Biochemist: The target is multifunctional methyltransferase subunit Trm112: MKLLSLNFLTCAAKACKVSAASFPLHPKDAELVEDDIEVNPQLLLNVLPRLDWAALRTNATELGFPELPAEPPSAEQLQGDEKMLKDLHHLLMETQIMEGKLVCGNCGHEYAIREGIANFLLPSHLV

The starting minibinder is: NLEEELRRKAREFLRAVEEGDFEAAIRLFDIIKQLAAEARSEEAVRIFNRILRRLVRWLEENQ

Folding the sequences together gives this model.
């Protein structure tokens, strides 16, 4: 699953819906693969406004990527900074999580990732 | 029952994407996530991951 997908995943447990700690989920024991995708700046420009940037920064740091800027870059900043464009393209478009776990910061439940598939299941006691 | 509801919500999600209704698509995604996690079946996992991939692709393709 793309690293970008983490930005849209909250814990599914009902008790976690009211907790800020239920988002983002935290990758653990993650194995990453990197695709080779031609840079297309328009795809980044489409996606960036729809992201929770603080959550992306948290996940990127946890996964060992260089620290992202405190604020999301503007379209003008991306057009003028080739390194930033390539780094975000690599992070958002080329990076996949193939193995590991996604951990809820509120309840501690672990969602397995195997072969890039998120096994997004709750145990019966959390339903 | 949960899988039937999940399939219904997945169809509603795909329709919201076709209509360009981002708010509806996001709300339906959250519902789909909940239903899939509670259904606890291989089909529910497949549907959820299909919808997640569709959401990401849609965000890439649209402004």
């Amino acid at each position: 699953m793309k690293l970008l997908s983490l930005n849209f995943l909250t814990c599914a447990a009902k008790a976690c819906k009211v907790s800020a700690a239920s988002f983002p989920l935290h990758p653990k024991d993650a194995e990453l693969v990197e695709d080779d995708i031609e840079v297309n700046p328009q795809l980044l420009l489409n996606v960036l406004p729809r992201l929770d940037w603080a959550a992306l920064r948290t996940n990127a740091t946890e996964l060992g990527f260089p620290e992202l800027p405190a604020e999301p870059p503007s379209a003008e900043q991306l057009q003028g900074d080739e390194k930033m464009l390539k780094d975000l393209h690599h992070l958002l478009m080329e990076t996949q999580i193939m193995e590991g776990k996604l951990v809820c910061g509120n309840c501690g439940h672990e969602y397995a990732i195997r072969e890039g598939i998120a096994n997004f299941l709750l145990p019966s006691h959390l339903v | 029952n949960l899988e039937e509801e999940l399939r219904r919500k997945a169809r509603e999600f795909l329709r919201a994407v076709e209509e360009g209704d981002f708010e509806a698509a996001i709300r339906l995604f959250d519902i789909i996530k909940q239903l899939a996690a509670e259904a606890r079946s291989e089909e529910a996992v497949r549907i959820f991951n299909r919808i997640l991939r569709r959401l990401v692709r849609w965000l890439e393709e649209n402004q």

Structural biologist: Every structure and outcome here is a computed prediction, not a laboratory measurement.

Biochemist: First step, V45N+N49M: good idea or bad idea for binding?

Structural biologist: Good idea; predicted affinity rises. Binder Val45 only rests against target Leu121, whereas Asn45 also meets Asn119 and hydrogen-bonds to the backbone of Ala118 and Phe120. Binder Met49 gives up Asn49's bond to Ala118 and lies against Ile117 and Ala118. An amide plausibly suits this exposed target backbone, but the substitutions share the credit. Both enter the incumbent, our best design so far.

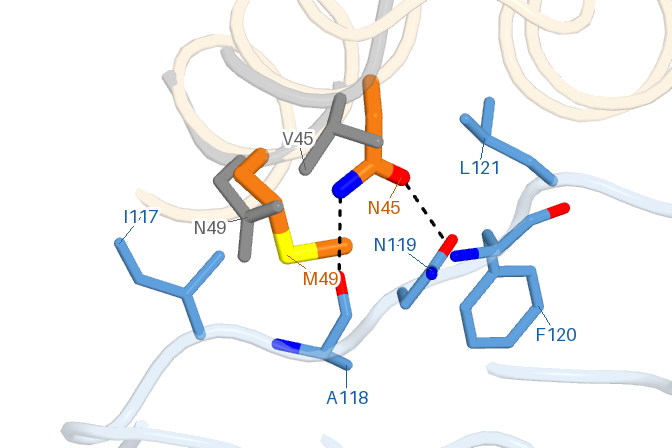
V45N+N49M beside target Ile117 to Leu121, with old side chains gray, new ones orange and target residues blue. Dashes in these pictures mark polar contacts in a single prediction; the description keeps to bonds found in a majority of the models.

Biochemist: What happens when the binder carries S41N+L59K?

Structural biologist: Predicted binding deteriorates sharply. Binder position 41 grazes target Leu121 either way. Lys59 keeps Leu59's neighbors, target Phe8 and Arg50, but binder Phe22 loses Arg50. A positive charge beside that arginine may be the problem, though it isn't tested alone.

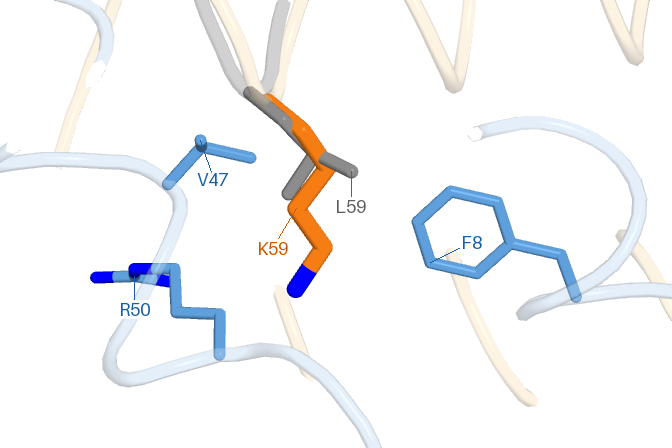
L59K with target Phe8, Val47 and Arg50.

Biochemist: I only have budget for improvements. Does R40T+V56W qualify?

Structural biologist: It doesn't; modelled binding falls steeply and the pose shifts. Binder Arg40 lies along target Leu122, Pro123 and Ser124, while Thr40 has no consistent partner. Binder Val56 touches target Leu4 and Ser5, but Trp56 ends up against Leu9, Ala118 and Phe120. Lost reach, added bulk or both could be responsible.

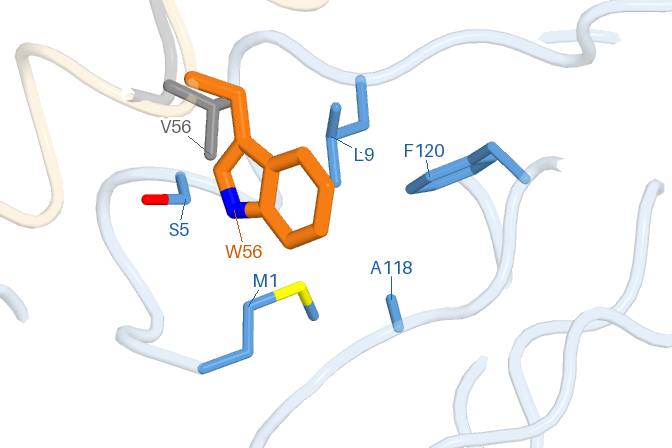
V56W near target Ser5, Leu9, Ala118 and Phe120, with the earlier binder laid onto the new pose.

Biochemist: Is the L55H variant predicted to bind more strongly?

Structural biologist: No, it appears weaker. Binder His55 touches target Phe8 just as Leu55 does, but a polar ring is probably a poorer partner for that hydrophobic surface. Farther off, binder Lys33 loses its hydrogen bond to the target's Thr10 backbone and its contacts with Ala12 and Phe120.

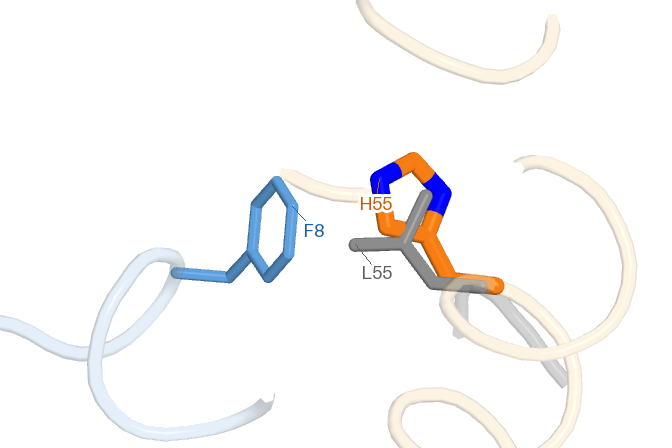
L55H beside target Phe8.

Biochemist: A37M+N62H: good idea or bad?

Structural biologist: Bad; predicted binding drops a long way. Binder Ala37 sits against target Leu122, close enough for their backbones to hydrogen-bond. Met37 loses that and touches Ala12, perhaps because it needs more room, and binder Lys33 loosens again. Binder His62 gains backbone hydrogen bonds with target Asn46 and Arg50, where Asn62 only skims Asn46, yet the pair still loses.

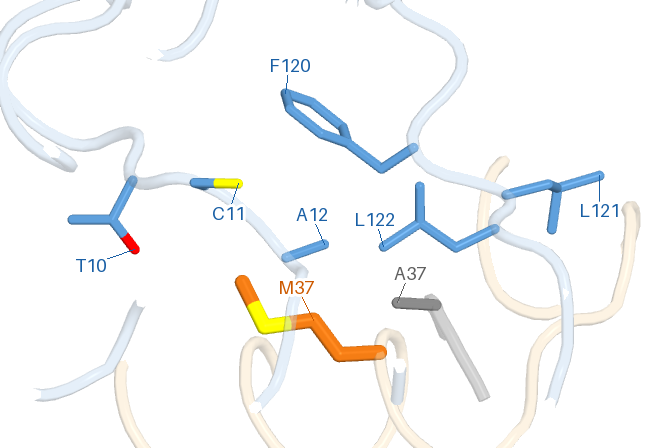
A37M with target Thr10 to Ala12 and Phe120 to Leu122.

Biochemist: What does L6I+F48A do to binding?

Structural biologist: It probably stays level, so the incumbent stands. Binder position 6 is off the interface with either residue. Binder Phe48 touches target Leu9 and Phe120, and Ala48 keeps only Phe120. Meanwhile binder Phe29 picks up Leu9 and Asp30 bonds to target Thr10, which may offset the missing ring.

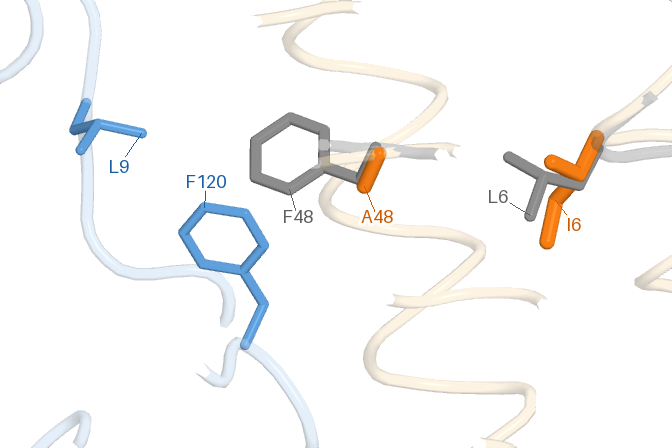
L6I+F48A with target Leu9 and Phe120.

Biochemist: Does N45M earn a place in my budget?

Structural biologist: No; computed binding goes far down. The binder adopts a different pose, with Met45 against target Ala12. Methionine's side chain cannot reproduce Asn45's hydrogen bonds to the target's Ala118 and Phe120 backbone. This lone substitution suggests that those bonds help fix the binder's position.

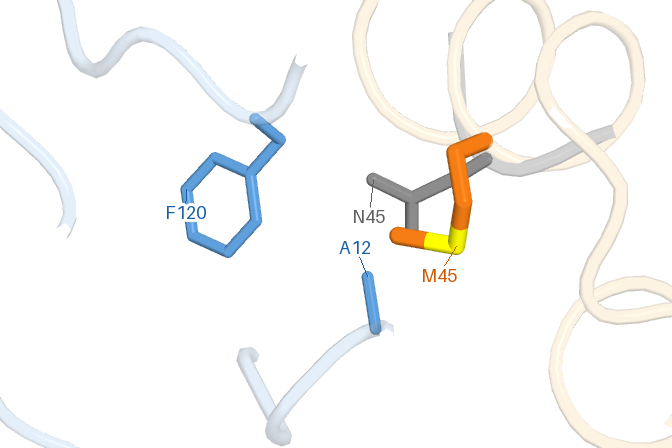
N45M near target Ala12 and Phe120, with the earlier binder laid onto the new pose.

Biochemist: Is N62G expected to bind more strongly?

Structural biologist: Yes, it appears stronger, and Gly62 joins the incumbent. Both Asn62 and Gly62 merely brush target Asn46, so the contacts don't explain the gain. Glycine may let the binder's tail turn more comfortably after the last helix, but that is a guess.

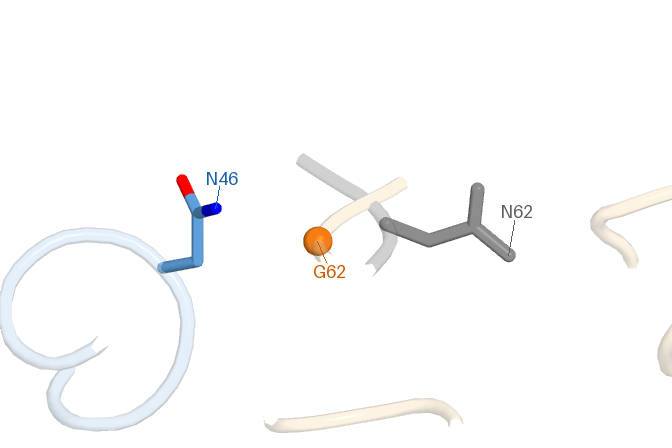
N62G near target Asn46.

Biochemist: Good idea or bad, N45Q+V56W?

Structural biologist: Bad, with a large predicted drop. Binder Gln45 keeps Asn45's hydrogen bonds to the target backbone but loses Asn119. Binder Trp56 hydrogen-bonds to target Ser5, which Val56 only touches, and reaches Met1 and Lys2. However, the backbone bond between binder Ala37 and target Leu122 disappears. Either larger side chain might be holding the surfaces apart.

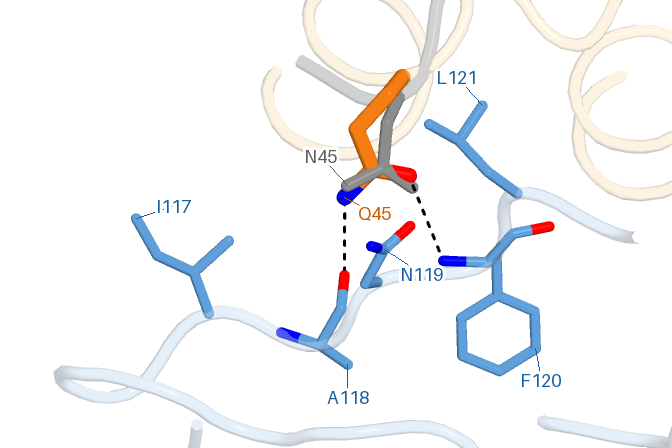
N45Q beside target Ile117 to Leu121.

Biochemist: What happens with F22H+R40I?

Structural biologist: Binding probably deteriorates badly. Binder His22 keeps Phe22's contact with target Arg50 and adds a hydrogen bond. Binder Ile40 retains target Ser124 but loses Arg40's contact with Leu122, and binder Lys33 slips from the target's Thr10 backbone, Ala12 and Phe120. I can't divide the blame, but an extra hydrogen bond clearly doesn't guarantee a better prediction.

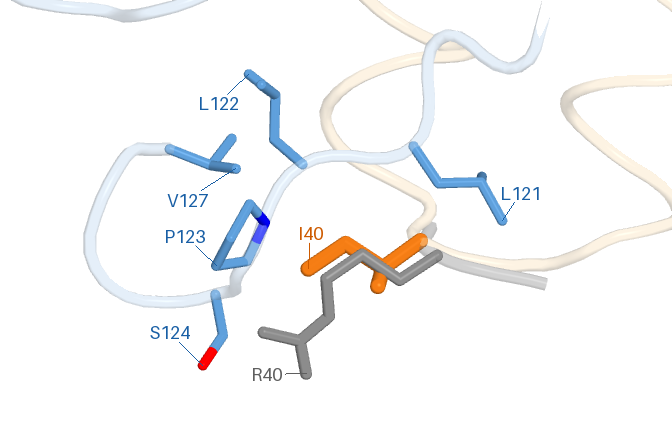
R40I with target Leu121 to Ser124 and Val127.

Biochemist: Would R40Q+L52P qualify as an improvement?

Structural biologist: It wouldn't; predicted binding plunges, and the binder can't be placed reliably, so I can't describe new contacts. In the incumbent, Arg40 meets target Leu122 and Ser124, and Leu52 covers Ser5 and Leu9. Proline lacks the backbone hydrogen a helix needs and could disrupt the binder's third helix, though Gln40 may contribute too.

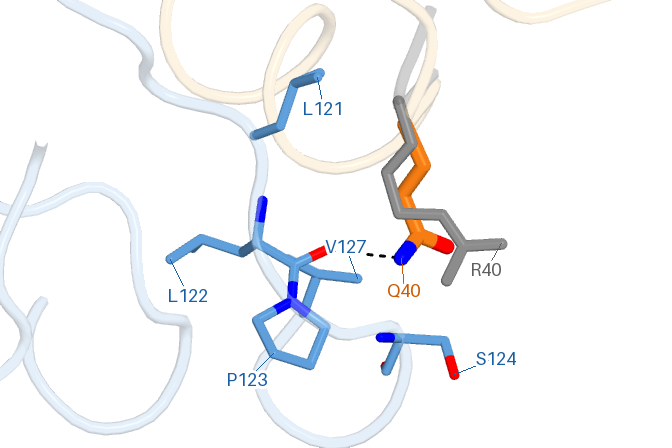
R40Q with target Leu121 to Ser124 and Val127.

Biochemist: Is I26V+Q34D predicted to bind more strongly?

Structural biologist: Yes, it appears to, and both substitutions are carried forward. Binder Val26 keeps Ile26's contact with target Phe8. Asp34 only grazes target Ala12, giving up Gln34's bond to that backbone and its contact with Lys17. Elsewhere, binder Phe22 gains target Phe8, Val56 gains Lys2 and Leu59 gains Leu4. The smaller side chains may let the binder settle closer, but neither is isolated.

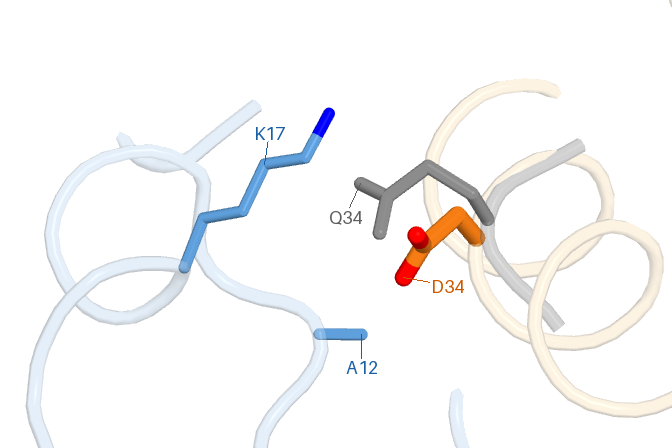
Q34D near target Ala12 and Lys17.

Biochemist: And L52K+Q63N, good idea or bad?

Structural biologist: Bad; modelled affinity falls sharply. Binder Lys52 keeps target Ser5 but loses Leu52's contact with Leu9, and binder Ala37 loses its backbone bond to target Leu122. Asn63 makes a backbone hydrogen bond with target Arg50, where Gln63 has no regular partner. I suspect the charge on a hydrophobic patch, although the pairing leaves that open.

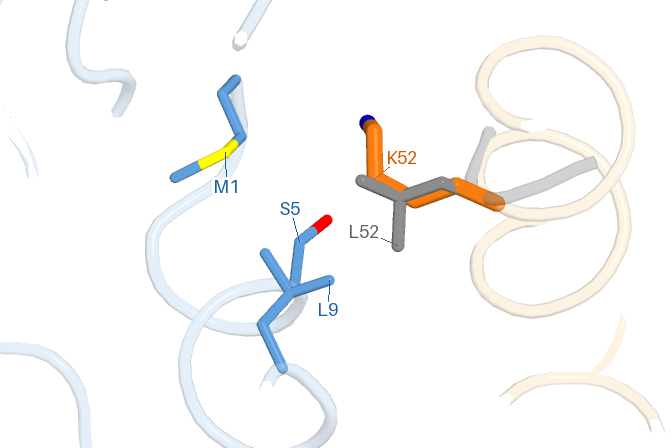
L52K with target Met1, Ser5 and Leu9.

Biochemist: What happens when the binder carries S41T?

Structural biologist: Binding probably holds level, and we keep Ser41. Serine and threonine in this binder loop both make only glancing contact with target Leu121, so the extra methyl seems to have little to do.

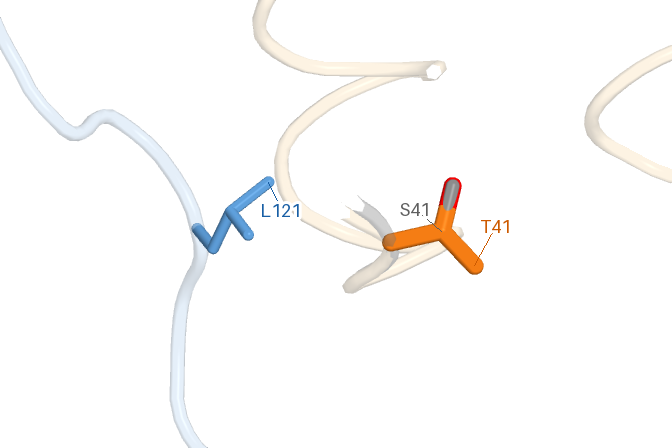
S41T near target Leu121.

Biochemist: Is E4S worth my budget?

Structural biologist: No; predicted binding is flat. Neither Glu4 nor Ser4, on the binder's first helix, engages the target consistently, which probably explains why removing the charge matters so little. The incumbent stays.

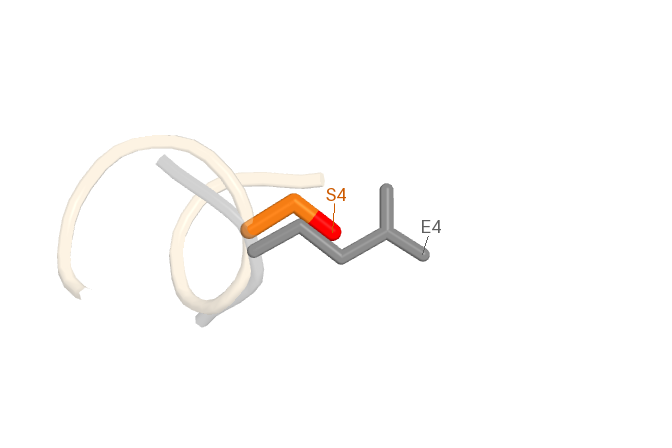
E4S, with no target residue close enough to be drawn.

Biochemist: Is F29N+A37L expected to bind more strongly?

Structural biologist: No, it appears far weaker. Binder Asn29 trades Phe29's hydrophobic contact with target Phe8 and Leu9 for a hydrogen bond to the Phe8 backbone. Binder Leu37 touches target Ala12 and Leu122 but, like Met37, loses Ala37's backbone bond, and binder Lys33 again loosens. That repetition suggests crowding at 37, though losing the ring at 29 could also be costly.

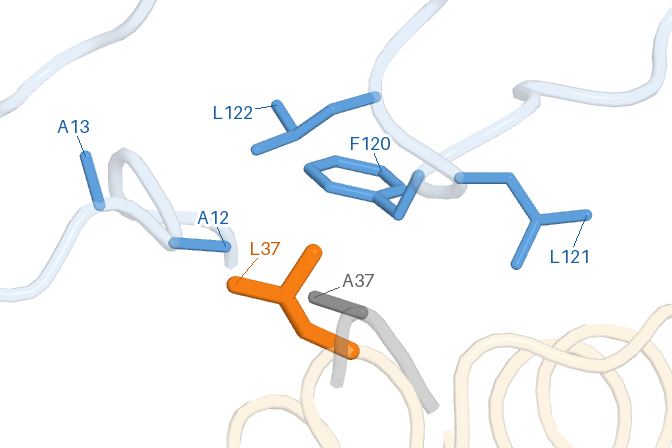
A37L with target Ala12, Ala13 and Phe120 to Leu122.

Biochemist: D34F: good idea or bad?

Structural biologist: Bad; predicted binding drops. Binder Phe34 reaches target Ala12, Lys14 and Lys17, well beyond Asp34's light touch, and binder Glu38 gains a salt bridge to Lys14. But binder Phe22 and Val26 both lose target Phe8. The ring may draw the helix toward this lysine-rich edge at the expense of the hydrophobic patch.

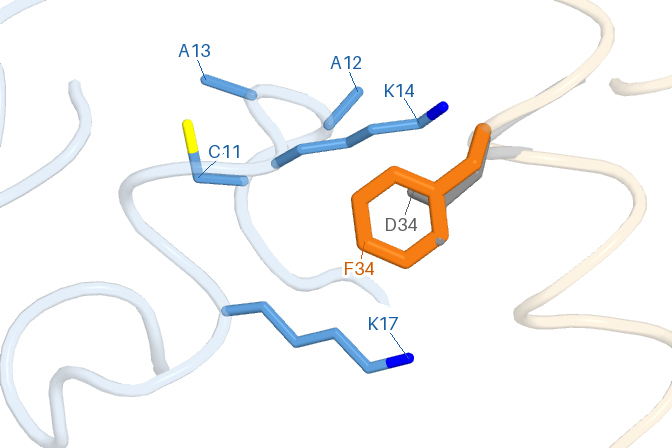
D34F with target Cys11 to Lys14 and Lys17.

Biochemist: What happens with V56Y+E60D?

Structural biologist: Binding probably deteriorates severely, and no trustworthy pose emerges. In the incumbent, Val56 fits against target Lys2 and Ser5, while Glu60 forms a salt bridge with Lys2 and touches Met93. Tyrosine may be too bulky, as tryptophan seems to be, and aspartate may be too short; I can't separate the two.

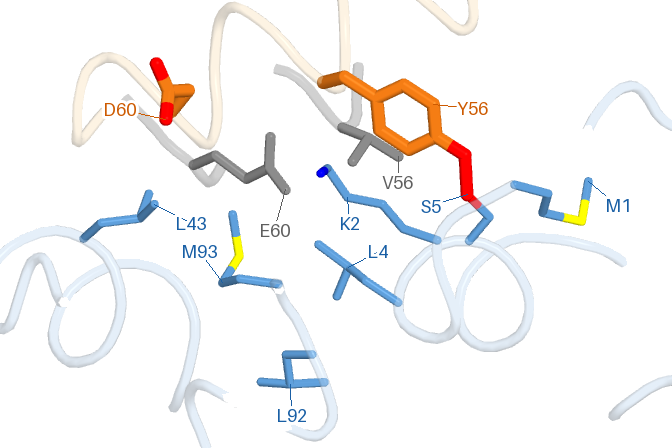
V56Y+E60D with target Met1, Lys2, Leu4, Ser5 and Met93.

Biochemist: Which design is best overall?

Structural biologist: The incumbent carrying I26V+Q34D+V45N+N49M+N62G. It is predicted to bind far better than the start, with a confidently modelled interface. Its sequence is: NLEEELRRKAREFLRAVEEGDFEAAVRLFDIIKDLAAEARSEEANRIFMRILRRLVRWLEEGQ

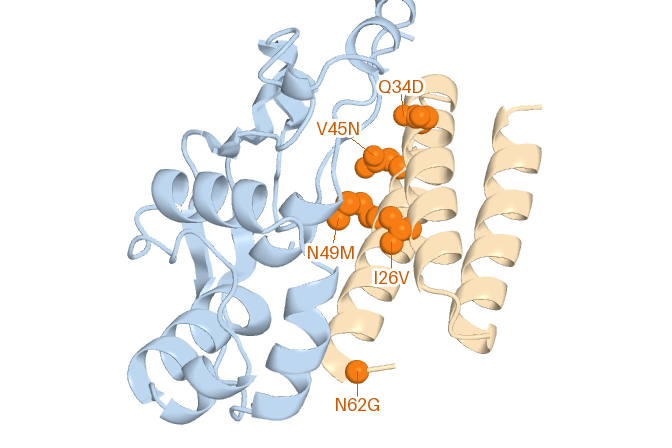
The final complex, with the target pale blue, the binder pale orange and side chains that differ from the start as orange spheres.

Biochemist: So what does this target want from a binder?

Structural biologist: The predictions favor hydrophobic cover for the target's Phe8 and Leu9, supplied by binder Phe22, Val26, Phe29, Leu52, Leu55 and Leu59. Phe48 contributes too, though its ring appears dispensable.

They also favor well-placed hydrogen bonds to the target's loops. Binder Asn45 reaches the Ala118 and Phe120 backbone, with Met49 alongside on Ile117. Binder Lys33 and Asp30 hold target Thr10, and a small Ala37 pairs backbones with target Leu122. At the edges, the favored binder keeps a long Arg40 along target Leu122 to Ser124, a compact Val56 by Ser5, Glu60 opposite Lys2, and glycine at 62.

They disfavor histidine at binder position 55, methionine at 45 and phenylalanine at 34. On the weaker evidence of paired substitutions, also avoid bulk at 37 and 56, shorter side chains at 40, polar or charged residues at 22, 29, 52 and 59, and proline within the third helix. New contacts at the rim seem a poor trade when they loosen these central ones.